Fitting a nanobody to a GyrI-like protein

A binder for this site has to deal with a mixed surface, where aromatic and aliphatic side chains lie beside acidic groups and exposed backbone. Covering the greasy parts is generally rewarding, but burying a polar group without a hydrogen-bond partner carries a cost. The target was a GyrI-like domain-containing protein from Halobacillus, possibly a single domain of it, and the binder was a 117-residue nanobody. All structures and binding effects here were predicted by computer, not measured in a laboratory.

Target sequence: MEPQIVQLENVYVIGESRSMTLTKDKTIELWKSFKPKVKMIPERKDEYFYNLSIYPEGFEWNTFACDTCFTRWAAVHVPSNDEPPESMESFTLNGGLFAVFIHKGPARTFVRTLDTIFNEWLPNSLYDLDERPHFERMGPEYRMDDLNAEEEVWIPIK

Starting nanobody: QVQLQESGGGLVQAGGSLRLSCAASGSPVRLMIFGWYRQAPGKQRELVAVINDDGTKYADSVKGRFTISRDNAKNTVYLQMDSLRPEDTAVYYCNAVLKYFPRLAYWGQGTQVTVSS

Modelled complex:
């Protein structure tokens, strides 16, 4: 599995967010709330949907558990996020170098995709993992319940 | 897909010990954060302990009495429970989540631990 290596500029997003845990996952609720509102956003820079997972400052993976709170974003890319619609929020993804992988298929195979990235590709690459947020990017036809769905997995590298 | 199978539950007198086992199968488990959770009747499921390749963490109520450990050769996670109290009575669940992309949680079926006074 070989990624595309991408130098990304800062990505300004407008969207909605939810605090959640893996035991009380609100991702479906979040996307059902956000998707109909995308028309309220005057300009988009691309046609993609962005799924972000933001962890508290100073977060350590050795303490992560199913009841750990994190913030998930449903968002779209815009030229400027200074003035989001009243019901929406702004976030800026810091740019830089990313390795982009395509995940195909159902959620149960996602663990194999990640194992390949972190235990096979990254250790044998010229890169190190960076601490910027990782995220998924989906095309306009993406459906979460589609067994043949594809999504981009964006891994920050340095 | 990841499958988790707990064993080692049962009835024990207060002050006694039990060792729970969680056998993991189905996918490479190196990126998994493993944990033990428990749920007493009428209460919410609560974290007991977690382990990954960076370290361990325990709930305050079990520190010094419970020890989580991992045998990578057997793909098995253990919970050694010493100095058991009646308040430790619960169904104990093994859990795994993916590090970096905690998109899915995997749960075992649970094993009952009952501590008699």
């Amino acid at each position: 599995m070989e990624p595309q290596i991408v130098q990304l500029e800062n990505v300004y997003v407008i969207g909605e967010s939810r605090s959640m845990t893996l035991t009380k996952d609100k991702t479906i609720e979040l996307w059902k709330s956000f998707k109909p509102k995308v028309k309220m956003i005057p300009e988009r820079k691309d046609e993609y949907f962005y799924n972000l997972s933001i962890y508290p400052e100073g977060f350590e993976w050795n303490t992560f558990a199913c009841d750990t709170c994190f913030t998930r974003w449903a968002a779209v890319h815009v030229p400027s996020n200074d003035e989001p619609p009243e019901s929406m929020e702004s976030f800026t993804l810091n740019g830089g170098l990313f390795a982009v992988f395509i995940h195909k298929g159902p959620a149960r195979t996602f663990v194999r995709t990640l194992d390949t990235i972190f235990n096979e590709w990254l250790p044998n690459s010229l890169y190190d993992l960076d601490e910027r947020p990782h995220f998924e990017r989906m095309g306009p036809e993406y459906r979460m319940d589609d067994l043949n769905a594809e999504e981009e997995v964006w891994i920050p590298i340095k | 897909q990841v499958q988790l199978q707990e064993s080692g539950g049962g009835l024990v007198q207060a002050g006694g010990s039990l060792r729970l086992s969680c056998a993991a199968s189905g996918s490479p488990v190196r990126l998994m954060i493993f944990g033990w959770y428990r749920q007493a009747p009428g209460k919410q499921r609560e974290l007991v302990a977690v382990i990954n390749d960076d370290g361990t963490k325990y709930a305050d109520s079990v520190k010094g009495r419970f020890t989580i450990s991992r045998d990578n050769a057997k793909n098995t996670v253990y919970l050694q429970m010493d100095s058991l109290r009646p308040e430790d009575t619960a169904v104990y669940y093994c859990n795994a989540v993916l590090k970096y992309f905690p998109r899915l949680a995997y749960w075992g079926q649970g094993t009952q631990v009952t501590v008699s006074s």

Residues are numbered sequentially along each chain, without an antibody numbering scheme. A script chose the edits and applied them to the current lead, the best design up to that point, beginning with the starting nanobody.

1. According to the prediction, P102Y made the binder far worse at holding the target. This CDR3 proline had nestled against the target's L22, Y55, W61 and F64, and the tyrosine variant could not be docked with confidence. A small, rigid ring probably suited both the space and the shape of the loop.

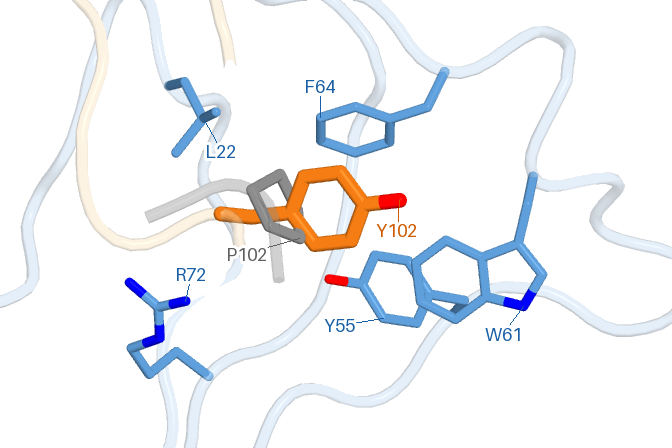
P102Y beside target L22, Y55, W61 and F64, with the old side chain gray, the new one orange and target residues blue. In every panel, a dashed line is a polar contact in that particular model; only those that persist from model to model count as bonds in the text.

2. With L104I in CDR3, the modelled interface was about as good as that of the current lead. Leucine had only grazed the target's L22 and A107, and isoleucine grazed A107 alone. Reshaping such a peripheral side chain apparently mattered little, and the edit was not kept.

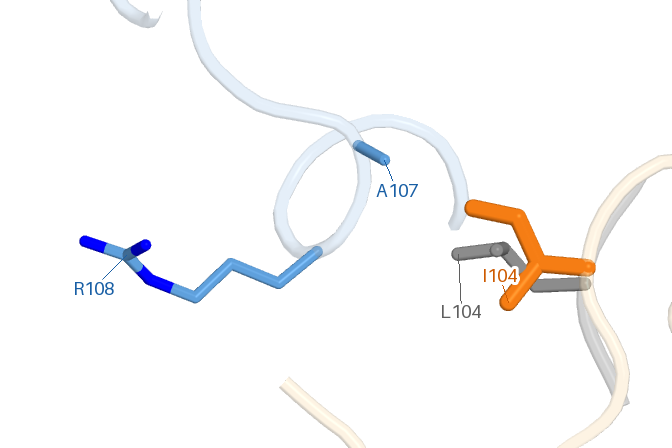
L104I with target A107 and R108.

3. For K99V with P102L, the predicted call was much reduced binding. In CDR3, K99 had rested on the target's W61, and P102 on the cluster that includes it. No reliable pose emerged for the pair. Losing the proline again is a plausible cause, but the effects of the two edits could not be separated.

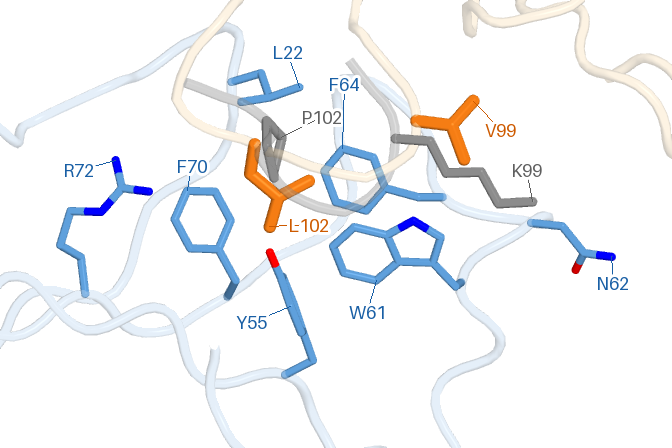
P102L and K99V with target L22, Y55, W61 and F64.

4. The computed effect of F101I was unfavorable for binding. This CDR3 phenylalanine had occupied a pocket formed by the target's F110, L114, F118, H134, E136, V153 and I155. Isoleucine left the placement of the binder uncertain, suggesting that a shorter, branched hydrophobe could not stand in for a flat ring.

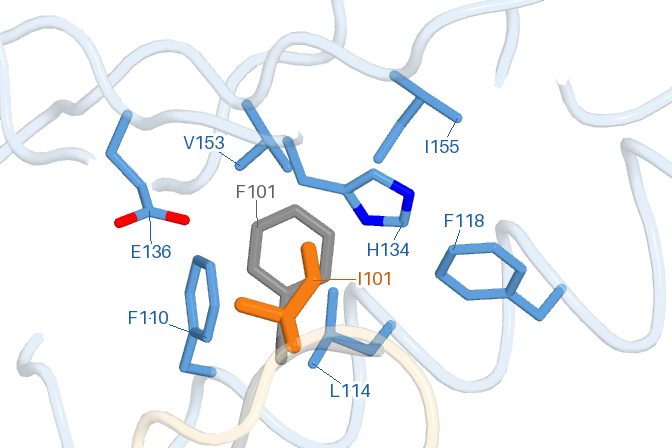
F101I among target F110, L114, F118, H134, E136, V153 and I155.

5. The variant carrying K57R and F101Y was predicted to bind more strongly, and it became the current lead. In CDR2, K57 had hardly reached the target's T63, whereas arginine hydrogen-bonded to that residue's backbone and formed a salt bridge with target D67. Y101 kept the phenylalanine's packing and added a hydrogen bond to target E136. Binder L47, V50 and R103 also gained contacts. Both edits gave an acidic group a partner, though neither could be credited alone.

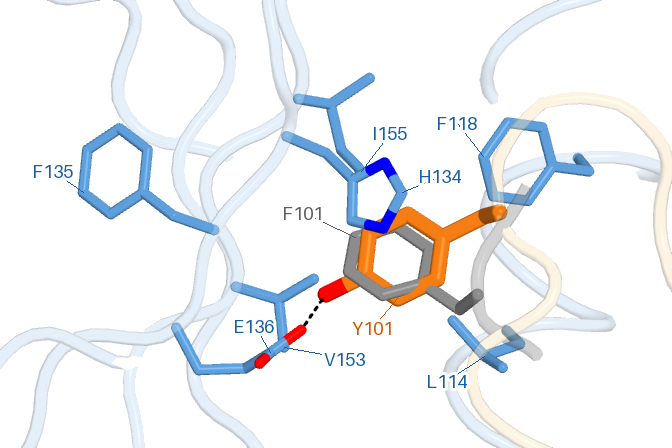
F101Y with target L114, F118, H134, E136, V153 and I155.

6. The forecast for Y101W was that binding went down. Tryptophan retained the pocket contacts and a hydrogen bond to target E136, and also reached F135 and W154. Elsewhere, some contacts formed while binder L47 left target A65 and binder L98 left target F118. The larger ring may have shifted the fit around it, so tyrosine stayed.

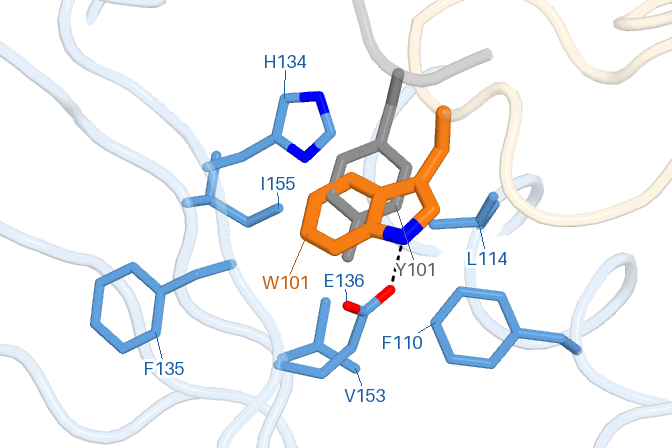
Y101W with target F110, L114, H134, F135, E136, V153 and I155.

7. In the model, Y101Q left the binder much less able to hold the target. Glutamine still hydrogen-bonded to target E136, but of the tyrosine's packing partners only L114 remained. The polar bond was evidently no substitute for a ring that filled the pocket.

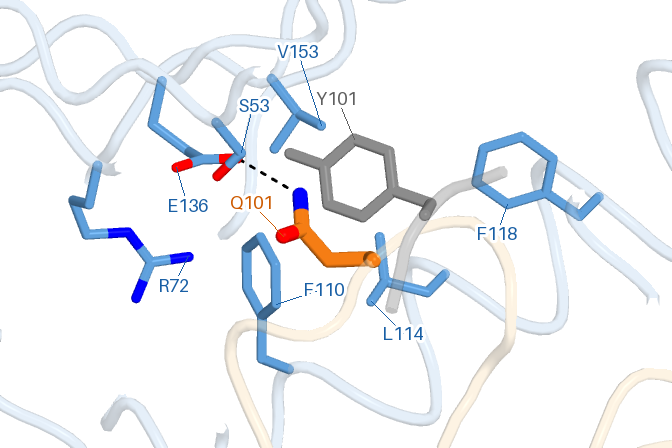
Y101Q with target F110, L114, F118, E136 and V153.

8. Combining L31K and Y101I gave a predicted interface far poorer than the current lead's. L31 in CDR1 had lain against the target's F118, which also lined the pocket around Y101, and the variant had no dependable pose. Isoleucine had already fared poorly at 101, so the cost of the lysine, if any, remained unknown.

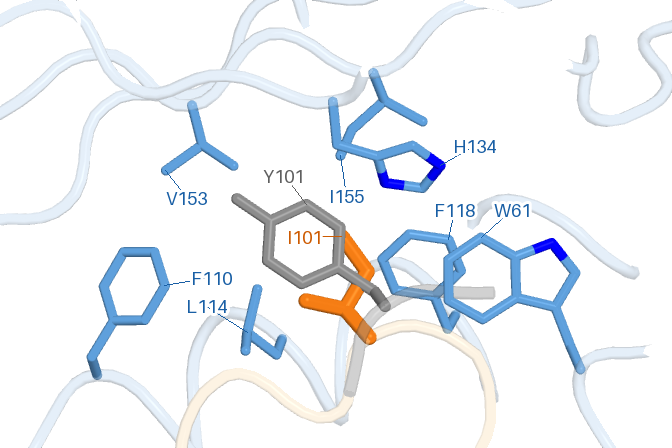
Y101I with target F110, L114, F118, H134, V153 and I155.

9. For N52H in CDR2, the predicted call was enhanced binding. Asparagine had touched the target's N62 and hydrogen-bonded to its backbone. Histidine did the same and extended both kinds of contact to F64, while binder D54 drew away from target N62. A polar ring seemed to suit this mix of backbone and aromatic surface, at least in this design, and the variant became the current lead.

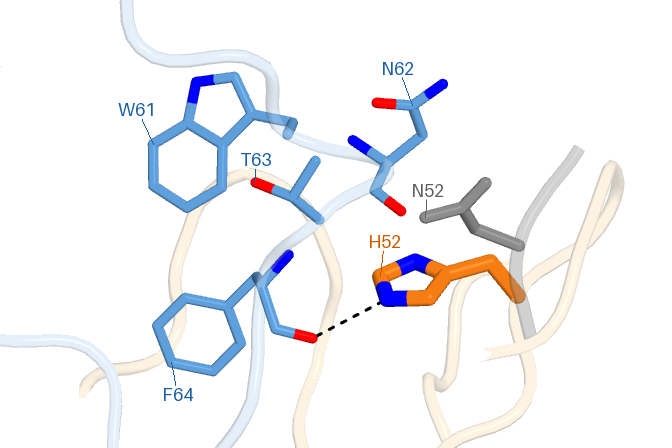
N52H with target W61, N62, T63 and F64.

10. L98Y in CDR3 was computed to be favorable for binding. Leucine had packed against L114 and F118 on a target helix. Tyrosine also covered V111 and D115, hydrogen-bonding to D115 and to the backbone of L114. These gains presumably outweighed the losses elsewhere, which included the bond from binder H52 to target N62. The edit was carried forward.

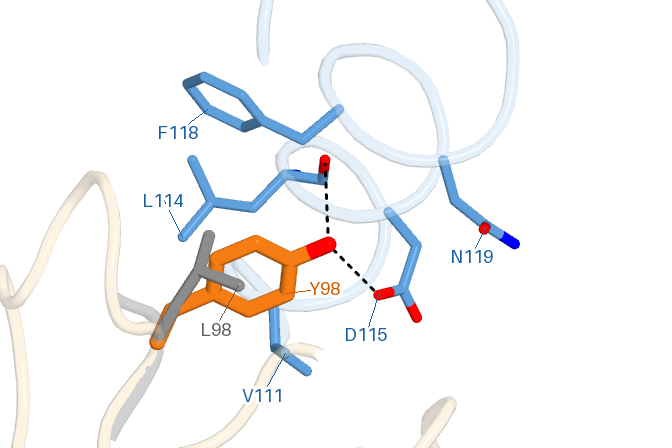
L98Y with target V111, L114, D115 and F118.

11. The reversion H52N was predicted to bind about as strongly as the current lead. It traded histidine's contacts, including the hydrogen bond to the target's F64 backbone, for a bond to the backbone of N62, while binder L31, D54 and Y100 recovered earlier contacts. Histidine's advantage apparently depended on context and had faded with Y98 present. The lead kept H52.

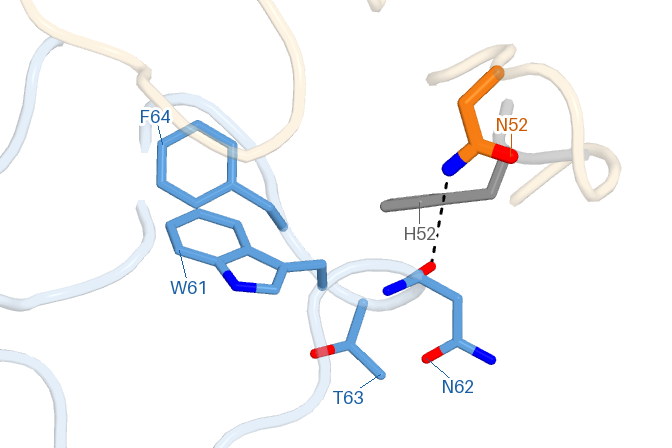
H52N with target W61, N62, T63 and F64.

12. With Y106F in CDR3, modelled binding was down. Both rings rested on the target's V111, and the missing hydroxyl had no identified partner on the target. The contacts did not explain the drop, and Y106 remained.

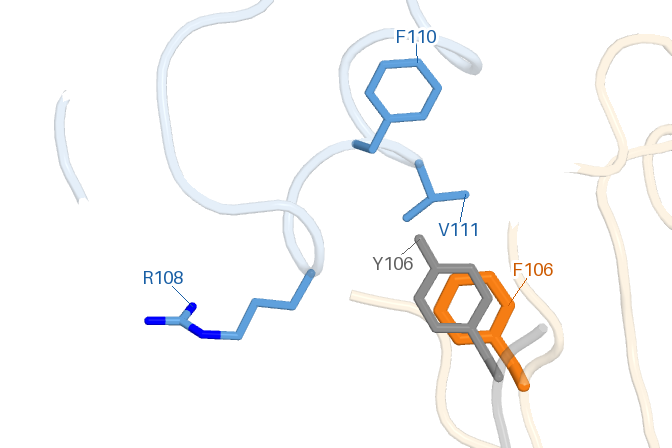
Y106F with target R108, F110 and V111.

13. According to the prediction, Y101Q made this lead far worse at holding the target. Glutamine touched target L114, F118 and H134, but lost the rest of the pocket and the tyrosine's hydrogen bonds to E136 and the F135 backbone. Binder Y98 also lost its bond to the target's L114 backbone. The improvements elsewhere had seemingly not reduced the need for a ring here.

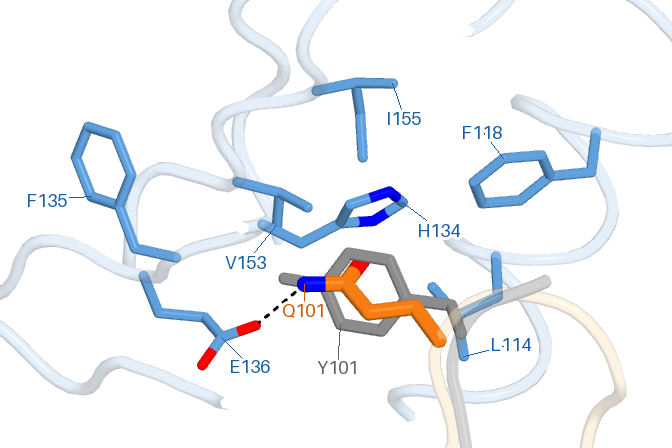
Y101Q with target L114, F118, H134, F135, E136, V153 and I155.

14. Y100F in CDR3 gave a computed interface roughly equal to the current lead's. Either ring lay against the target's F118 and L129, so the hydroxyl appeared dispensable. The lead was unchanged.

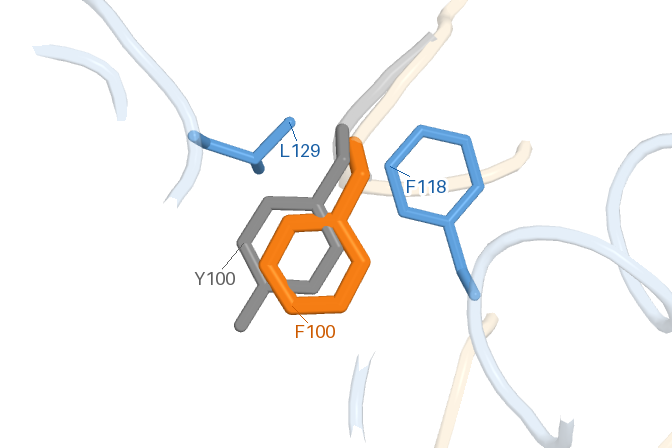
Y100F with target F118 and L129.

15. For H52N with A105N, the predicted call was reduced binding. N52 contacted target N62 but not F64. In CDR3, A105 had packed against target L22, whereas asparagine only brushed L22 and V111. The binder shifted, gaining some contacts but losing those of its R30 and L31 with target N119. Since H52N alone had been neutral on this lead, the likely cause was the larger, polar residue at 105, alone or in combination.

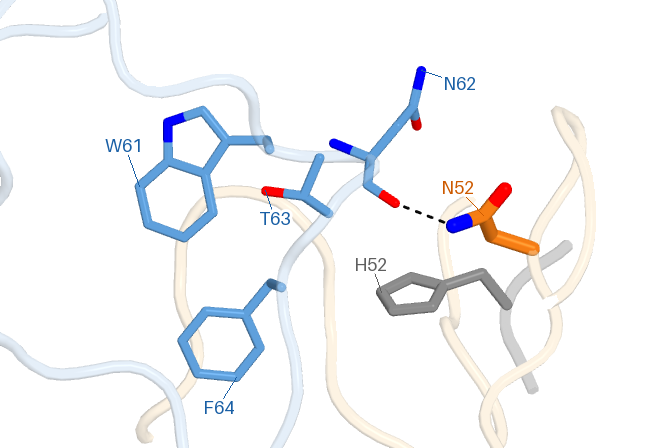
H52N with target W61, N62, T63 and F64.

16. The modelled effect of Y100W was essentially neutral for binding. Tryptophan kept the contact with target F118 but lost L129, while binder L31 returned to F118. This position seemed to accept aromatic rings of different sizes, and the lead retained tyrosine.

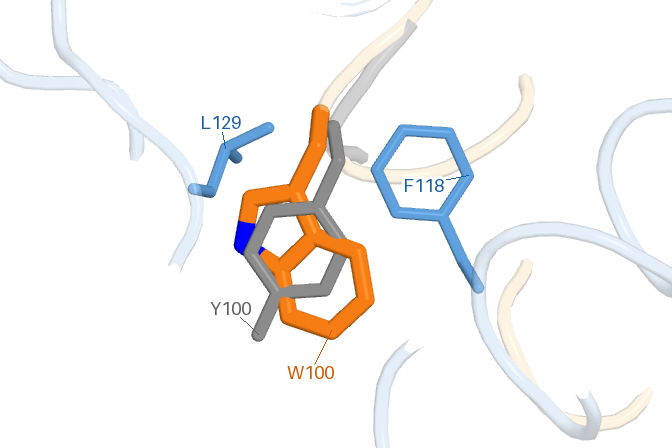
Y100W with target F118 and L129.

17. The variant with D54G and Y101W was expected to bind much less strongly than the current lead. D54 in CDR2 had only skimmed target N62, and glycine made no lasting contact. W101 reached target W154 but lost F110, F118 and the tyrosine's hydrogen bonds, and binder H52 came away from target F64. Tryptophan had been unfavorable at 101 before, but glycine's share of this larger drop was unresolved.

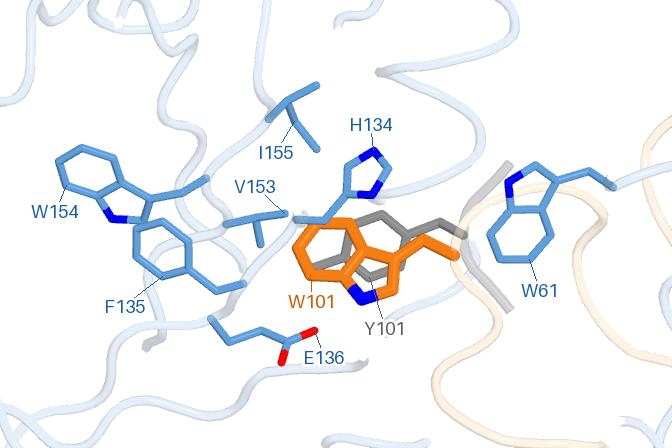
Y101W with target H134, F135, E136, V153, W154 and I155.

The best design overall was variant 10, carrying N52H, K57R, L98Y and F101Y. It had a confidently modelled interface and was predicted to bind far better than the starting nanobody.

Final nanobody: QVQLQESGGGLVQAGGSLRLSCAASGSPVRLMIFGWYRQAPGKQRELVAVIHDDGTRYADSVKGRFTISRDNAKNTVYLQMDSLRPEDTAVYYCNAVYKYYPRLAYWGQGTQVTVSS

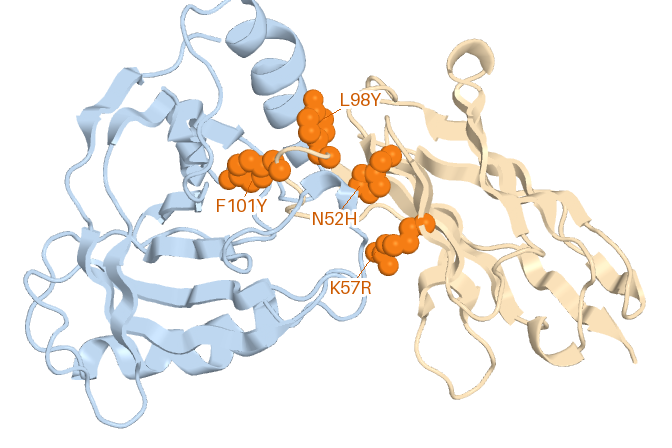
The final complex, with the target pale blue, the binder pale orange and the side chains that differ from the start shown as orange spheres.

For this target, the predictions favor an interface built around CDR3. Binder position 101 calls for a six-membered aromatic ring in the pocket around target F110, L114 and F118, with tyrosine also able to bond to E136. They favor proline at 102 against target W61 and F64, and tyrosine at 98, where it can both cover the helix and bond to D115. Tyrosine is preferred to phenylalanine at 106, and alanine is the safer choice at 105.

In CDR2, the favored design pairs R57 with target D67, although that edit was only tested alongside F101Y. Position 52 accepts histidine or asparagine as a partner for the target's backbone once Y98 is present. There is also room to vary the aromatic ring at 100 and to use leucine or isoleucine at 104. The predictions argue most clearly against replacing P102 with a larger residue, or putting isoleucine, glutamine or tryptophan at 101.